The binder covers a patch of helices and loops on an Fe-S oxidoreductase from Bacteroidota. This surface offers exposed backbone, a cluster of aspartates, several polar side chains and a hollow lined with proline, cysteine and tyrosine. The binder is an 83-residue minibinder. All structures and binding outcomes here are computed, and none has been measured.

Target: MNLKELTDYGKAEKEFYLKWIKKAKKTNNRTLDEQFHKSHNEAFRKIDCLVCANCCKTTSPIFRDVDIKRLSKRVRLTESKFIDAYLKIDEDQDYVLQSSPCTFLGADNYCSVYEDRPLACREYPHTDRKNMYQILDLTRKNMEVCPAVSFIVKEISKKI

Starting binder: QSEEERLHEEFDRLFDAGDFDGAAEVAERLYELDPRDLDAQMKMKYAEERERLGGSPAEAQEAFRLAKRDLRRNRRALGFMPN

Modelled complex:
């Protein structure tokens, strides 16, 4: 499956994976994590984020206060001017980008502020964490955005 | 059963029994074992809020409510928001 087919699959199979999550939550925690880590490694051997960049093109990370301090300094603005220029408050009172694509995404799909990325971006999509059972609902939602997550969860579902 | 799993169960037992100091001590131990564990982060937030609010049962329940709110935010931060 190509990148678009993977995210389309994640959207189309939502109800199947909502049910699968209930089964996955009952799976031995170590077994679930091991399956995620194995499939994570396989996925990222095959999928190049510089080719894809769909999360940067279609969604926003949350910016925490420490991210705003670091990034405003990086782009030589006060924190207030940084917020006014790049961010808005969403319905959950969190700072997010004013629009998509991400302002910091370059034409080569490389992040222009990579070394100073928000904390949310640093380990995205979080498919190699310990205790994956804690974020299965989020992980299902990420199948709709990230082709690597769609690949990973699809592969695990064949085994669990 | 892992030490982390046993300590999470111990936290729940102590909190349900009203041993709010004991629950806070277990929370600190869980956080030391794995600061990235979302449930450990929540329980550590409970311990921090309890220290701030005080030791009554009502204050412990409020600290726990604040900790659950913090958990929802921390979990949300591991995903990306729609544009």
């Amino acid at each position: 499956m190509n990148l678009k087919e993977l995210t389309d699959y994640g959207k189309a199979e939502k109800e199947f994976y909502l049910k699968w999550i209930k089964k996955a939550k009952k799976t031995n925690n170590r077994t679930l994590d091991e399956q995620f880590h194995k499939s994570h490694n396989e996925a990222f051997r095959k999928i190049d984020c510089l080719v894809c960049a769909n999360c940067c093109k279609t969604t926003s990370p949350i910016f925490r206060d420490v991210d705003i301090k670091r990034l405003s300094k990086r782009v030589r603005l006060t924190e207030s001017k940084f917020i006014d220029a790049y961010l808005k408050i969403d319905e959950d009172q969190d700072y997010v980008l004013q629009s998509s694509p991400c302002t910091f995404l370059g034409a080569d799909n490389y992040c222009s502020v990579y070394e100073d990325r928000p904390l949310a971006c640093r380990e995205y999509p979080h498919t190699d964490r310990k205790n994956m059972y804690q974020i299965l609902d989020l992980t299902r939602k990420n199948m709709e955005v990230c082709p690597a997550v769609s690949f990973i969860v699809k592969e695990i579902s064949k085994k669990i | 059963q892992s030490e982390e799993e046993r300590l999470h169960e111990e936290f729940d037992r102590l909190f349900d029994a009203g041993d709010f100091d004991g629950a806070a001590e277990v929370a600190e131990r869980l956080y030391e074992l794995d600061p990235r564990d979302l449930d450990a982060q929540m329980k550590m937030k409970y311990a921090e809020e309890r220290e701030r609010l005080g030791g009554s049962p009502a204050e412990a329940q409020e600290a726990f409510r604040l900790a659950k709110r913090d958990l929802r935010r921390n979990r949300r931060a591991l995903g990306f928001m729609p544009n």

Edited residues always belong to the binder, and the partners they touch belong to the target. Each design is built on the current lead, initially the starting binder, and compared with it.

## Design 1

What happens with Glu4 to Asp, Arg73 to Lys and Met81 to Phe? Glu4 forms a salt bridge with Lys130, and Arg73 with Asp94. Met81, in the binder's tail, rests against Ile62 and Val96 and shares a backbone hydrogen bond with Ser60.

Prediction: The edits strengthen binding, and this becomes the current lead. Asp4 keeps its bridge, Lys73 only grazes Asp94, and Phe81 retains Ser60 and Ile62. The binder's Asn83 gains hydrogen bonds to Lys88 and Leu97. A better-seated tail may explain the gain, though no edit is isolated.

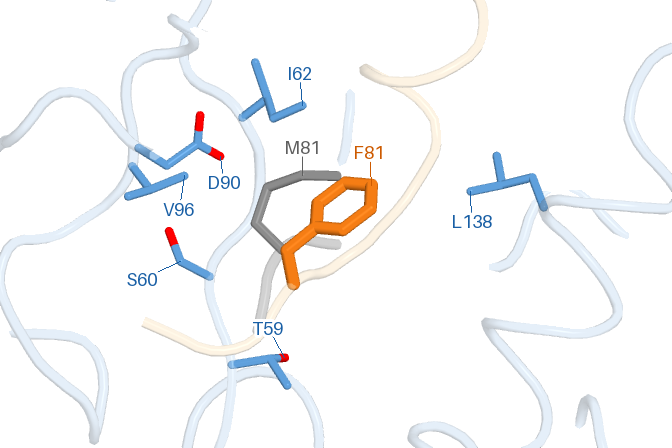
Met81 to Phe near Ser60, Ile62 and Val96, with the old side chain gray, the new one orange and target residues blue. The close-ups each come from a single predicted structure, whose polar contacts are dashed; a bond that most other predictions lack is treated as absent in the text.

## Design 2

How do Glu5 to Ile, Asp39 to Ile and Arg76 to Ile fare? Glu5 brushes Asn29, and Asp39 hydrogen-bonds to Tyr133 and Gln134. Arg76 lies against Ile62 and pairs with Asp90, Asp92 and Asp94.

Prediction: A large loss, with no reliable placement of the binder. Isoleucine's side chain cannot make these hydrogen bonds or salt bridges, which may be the cause.

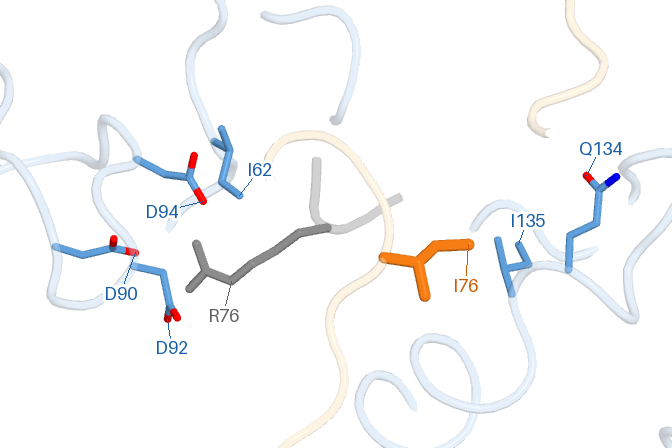
Arg76 to Ile, overlaid on the earlier design's pose, near Ile62, Asp90, Asp92 and Asp94.

## Design 3

What about Arg75 to Leu, Phe80 to Met and Phe81 to Asn? Arg75 hydrogen-bonds to the backbone of Gln134. Phe80 fills the hollow around Pro61, Cys121 and Tyr124, while Phe81 covers Ile62.

Prediction: Binding weakens. Leu75 loses the hydrogen bond, Met80 touches less of the hollow, and Asn81 trades Ile62 for a hydrogen bond to Asp90. The binder's Arg76 also loses its bridges to Asp90 and Asp92. Any of these could contribute.

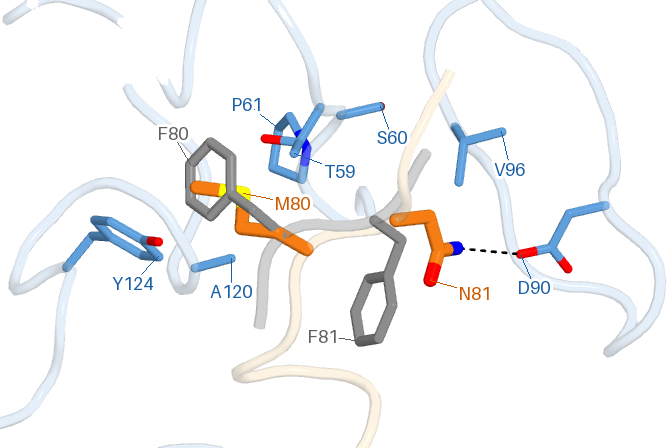
Phe80 to Met and Phe81 to Asn near Pro61, Tyr124 and Asp90.

## Design 4

What follows from Arg76 to Ala with Phe80 to Met? Arg76 faces the aspartate cluster from helix 4, and Phe80 spans the hollow from Cys55 to Tyr124.

Prediction: A gain, making this the current lead. Ala76 gives up the salt bridges, and Met80 nestles against Pro61, Ala120, Cys121 and Tyr124. The binder's Ala77 gains a backbone hydrogen bond with Ala120, and its Leu78 reaches Leu119. The slimmer side chains may let the helix end settle more snugly. Met80 and the removal of Arg76 both appeared in earlier losses, so their companion edits seem to matter.

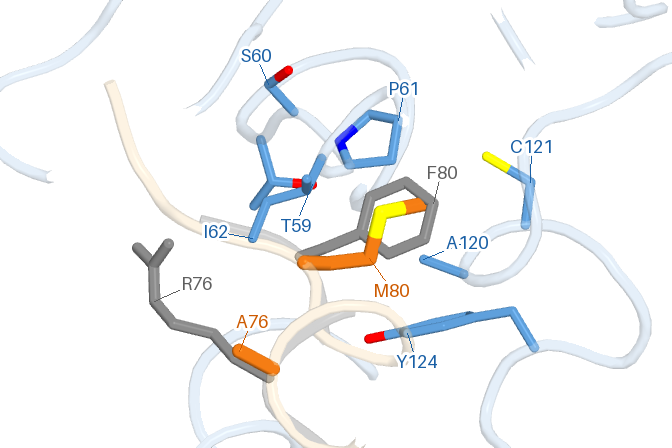
Phe80 to Met and Arg76 to Ala near Pro61, Ile62, Ala120 and Tyr124.

## Design 5

How does the tail respond to Met80 to Leu and Phe81 to Asp? Met80 occupies the hollow, and Phe81 lies on Ile62.

Prediction: Binding is much weaker. Leu80 shifts toward Cys55 and Thr59, leaving Ala120 and Cys121. Asp81 loses Ile62 and sits close to Asp90, where like charges probably repel.

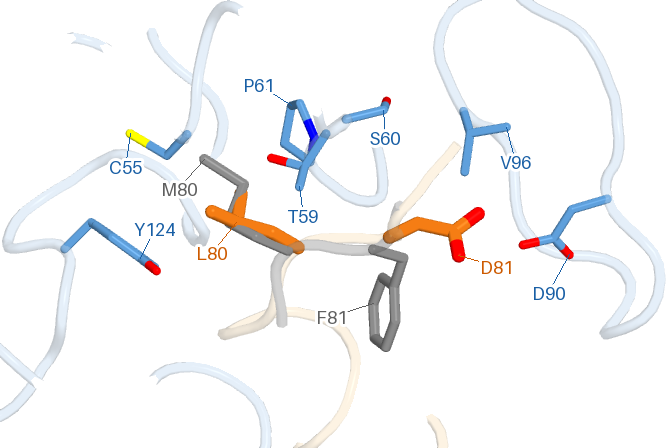
Met80 to Leu and Phe81 to Asp near Cys55, Pro61 and Asp90.

## Design 6

What do Asp34 to Ile, Arg36 to Phe and Asn83 to Gly do? Asp34 skims Lys130, and Asn83 now only skims Thr58 and Ser100. Arg36 pairs with Glu123 and bonds through its backbone to Arg129, despite their like charges.

Prediction: The set is very harmful, leaving the binding mode uncertain. Removing the Glu123 salt bridge is a plausible cause, since the other edited residues contributed little contact.

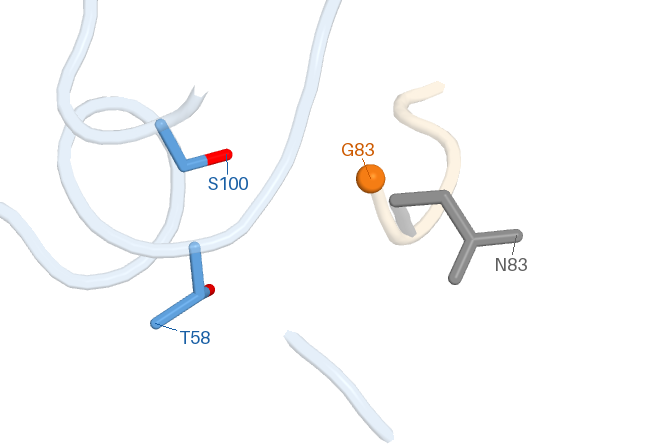
Asn83 to Gly near Thr58 and Ser100.

## Design 7

Where do Asp37 to Asn, Leu38 to Ser and Phe81 to Trp lead? Asp37 hydrogen-bonds to Gln134, which Leu38 holds through both packing and a backbone hydrogen bond. Phe81 contacts Ser60 and Ile62.

Prediction: Binding weakens sharply, and no dependable complex emerges. Losing charge and nonpolar surface around Gln134 could be responsible, as could tryptophan's bulk.

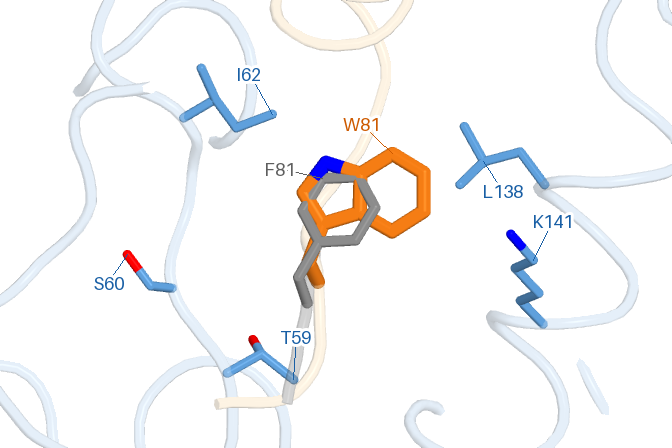
Phe81 to Trp near Ser60, Ile62 and Leu138.

## Design 8

What comes of Arg36 to Tyr, Met80 to Phe and Phe81 to Lys? The original residues engage Glu123, the hollow and Ile62, respectively.

Prediction: A steep loss. Lys81 forms salt bridges with the aspartate cluster, but Tyr36 loses Glu123, and Phe80 rests only on Thr59. The new contacts that design 4 made with Ala120 and Leu119 disappear. The added bridges apparently cannot offset the poorer fit.

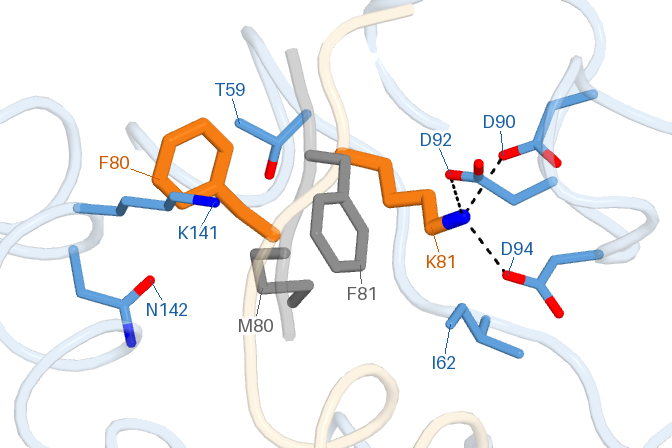
Met80 to Phe and Phe81 to Lys near Thr59, Asp90, Asp92 and Asp94.

## Design 9

What is the effect of Asp34 to Glu, Leu38 to Ala and Phe81 to Leu? Asp34 is just within reach of Lys130, Leu38 leans on Gln134, and Phe81 covers Ile62.

Prediction: Binding drops markedly, and the binder's position is unresolved. The other edits preserve charge or nonpolar character, so the shortened side chain at 38 is a reasonable suspect.

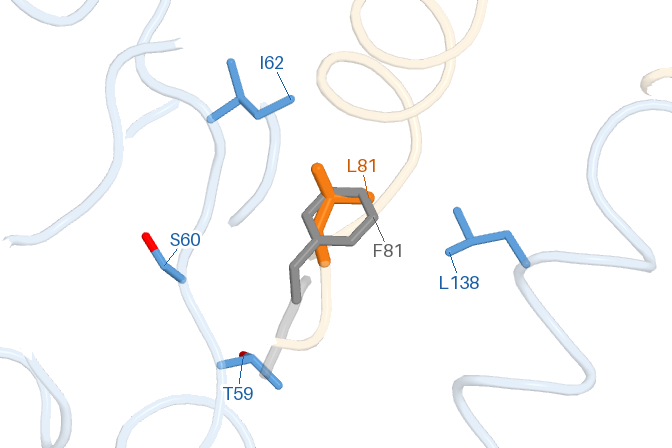
Phe81 to Leu near Ser60 and Ile62.

## Design 10

How do Leu78 to Tyr, Met80 to His and Phe81 to Asn play out? Leu78 sits against Leu119 and His126, with a backbone hydrogen bond to the latter. Met80 and Phe81 hold the hollow and Ile62.

Prediction: Together they are strongly harmful. Tyr78 leaves Leu119 for Arg129, Ile135 and Leu138, and its backbone bonds to Asn142 instead. His80 hydrogen-bonds to Thr59 but loses Ala120 and Cys121, while Asn81 loses Ile62. The binder's Ala77 also releases Ala120, suggesting a displaced helix end.

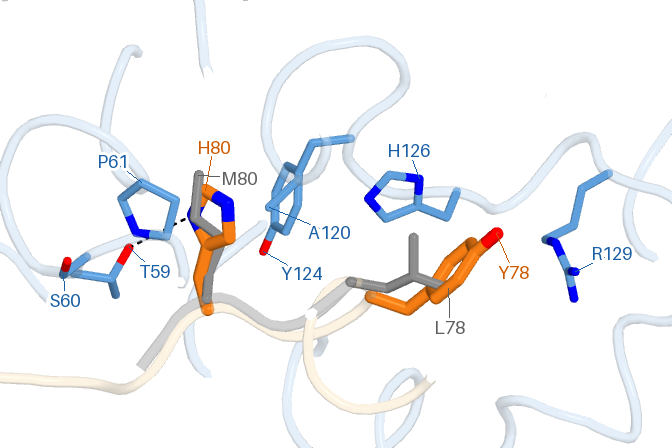
Met80 to His and Leu78 to Tyr near Thr59, Tyr124, His126 and Arg129.

## Design 11

What results from Leu38 to Phe, Gly79 to Arg and Met80 to Leu? Leu38 contacts Gln134, Gly79 passes lightly over Ser60, Pro61, Ile62, Ala120 and Leu138, and Met80 fills the hollow.

Prediction: A major loss, without a trustworthy pose. Arginine may not fit in glycine's confined space, although the other edits could also disturb packing.

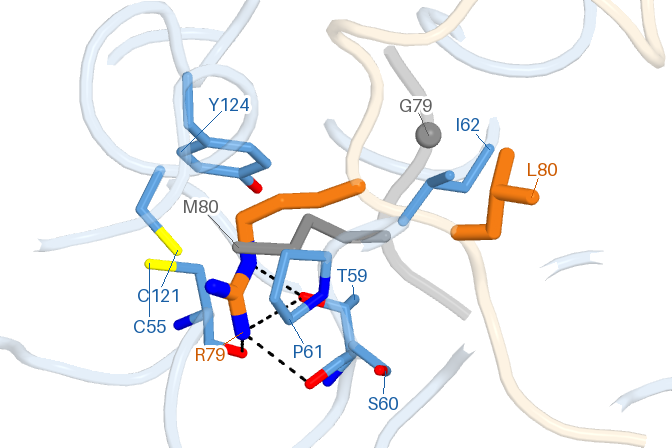
Gly79 to Arg and Met80 to Leu near Ser60, Pro61, Ile62 and Tyr124.

## Design 12

And Leu38 to Phe with Arg75 to Lys and Met80 to Ser? Leu38 and Arg75 both engage Gln134, while Met80 reaches Cys121 and Tyr124.

Prediction: Binding is greatly weakened, and the docking is doubtful. Serine probably leaves the hollow underfilled just as the grip on Gln134 is altered.

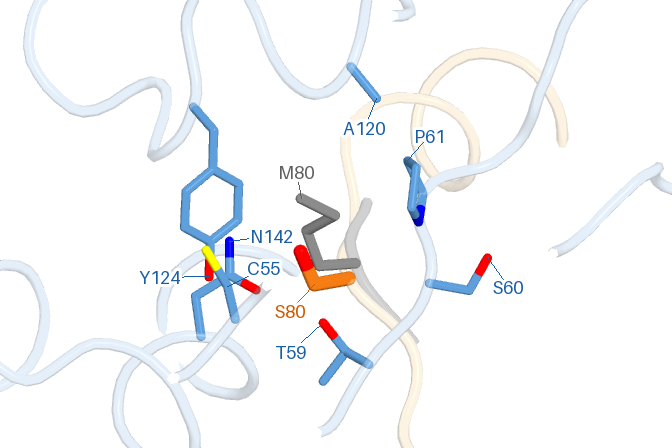
Met80 to Ser near Pro61, Ala120 and Tyr124.

## Design 13

What happens with Asp37 to Leu and Asp39 to Asn? Both aspartates hydrogen-bond to Gln134, and Asp39 also bonds to Tyr133.

Prediction: The pair is highly harmful, and the binder finds no convincing position. With only these residues changed, the result suggests that this polar patch favors at least one of the charged hydrogen-bond acceptors.

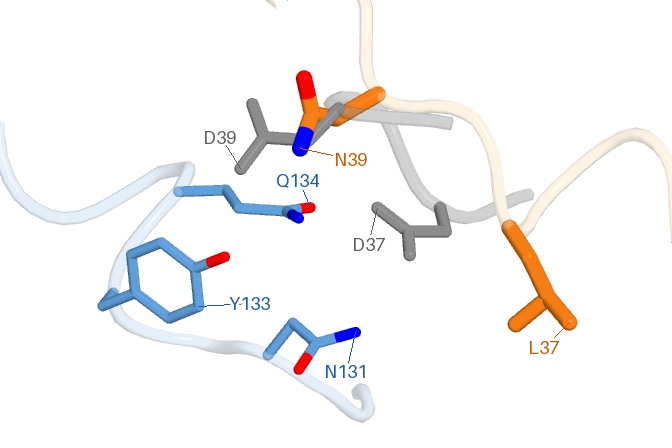
Asp39 to Asn and Asp37 to Leu, overlaid on the earlier design's pose, near Tyr133 and Gln134.

## Design 14

How do Leu38 to Tyr, Leu78 to Gln and Phe81 to Arg compare? The existing side chains lie against Gln134, Leu119 and His126, and Ile62, respectively.

Prediction: Another large loss, with the complex poorly defined. All the replacements are more polar, which may undermine packing at several sites.

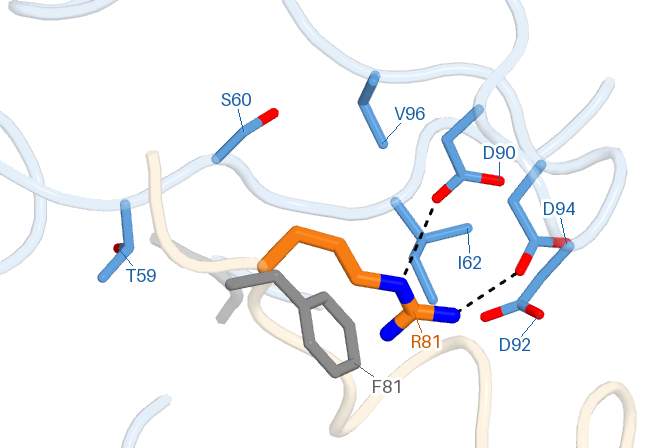
Phe81 to Arg near Ile62, Asp90, Asp92 and Asp94.

## Design 15

What do Leu78 to Phe and Phe81 to Met bring? Leu78 contacts Leu119 and His126, and Phe81 contacts Ser60 and Ile62.

Prediction: Binding weakens substantially. Met81 retains its partners and adds Val96. Phe78, like Tyr78 earlier, leaves Leu119 and moves its backbone bond to Asn142, while the binder's Ala77 loses Ala120. A ring at 78 seems to push the helix end out of place.

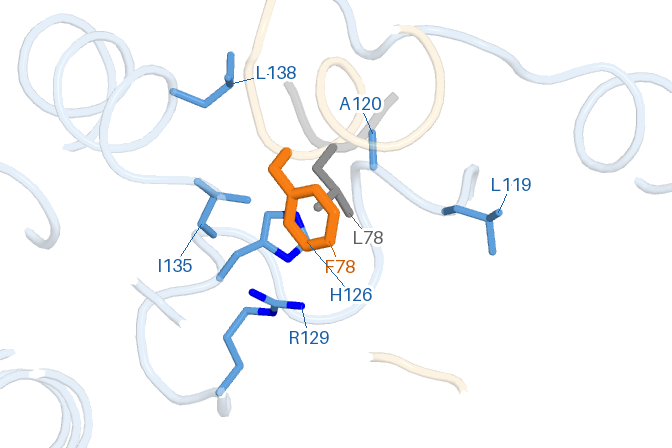
Leu78 to Phe near Leu119, His126, Arg129 and Ile135.

## What this target wants

Design 4 is the best overall, with a well-defined modelled interface and a large predicted gain over the start. It carries Glu4 to Asp, Arg73 to Lys, Arg76 to Ala, Phe80 to Met and Met81 to Phe.

Final binder: QSEDERLHEEFDRLFDAGDFDGAAEVAERLYELDPRDLDAQMKMKYAEERERLGGSPAEAQEAFRLAKRDLRKNRAALGMFPN

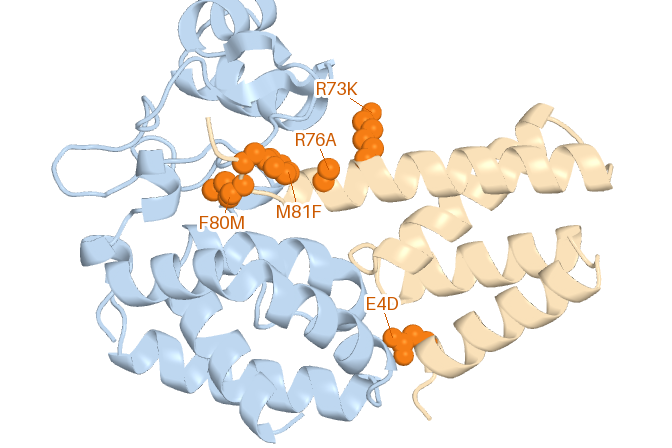
The final complex, with the target pale blue, the binder pale orange and side chains that differ from the start as orange spheres.

The predictions favor two anchors, though edits always came in groups, so individual preferences are inferred. The first is largely polar: the binder's Asp37, Leu38, Asp39 and Arg75 gather around the target's Gln134, with Arg36 pairing with Glu123 and Asp4 with Lys130. Every design that altered positions 37 to 39 lost a reliable pose.

The second is the end of the binder's helix 4 and its tail. Here the predictions favor small residues at 76 and 79, leucine at 78, flexible methionine in the hollow at 80 and phenylalanine at 81, with backbone hydrogen bonds to the target's Ser60, Ala120 and His126. They disfavor rings at 78, polar side chains at 80, a negative charge at 81, and trading close packing for salt bridges to the aspartate cluster.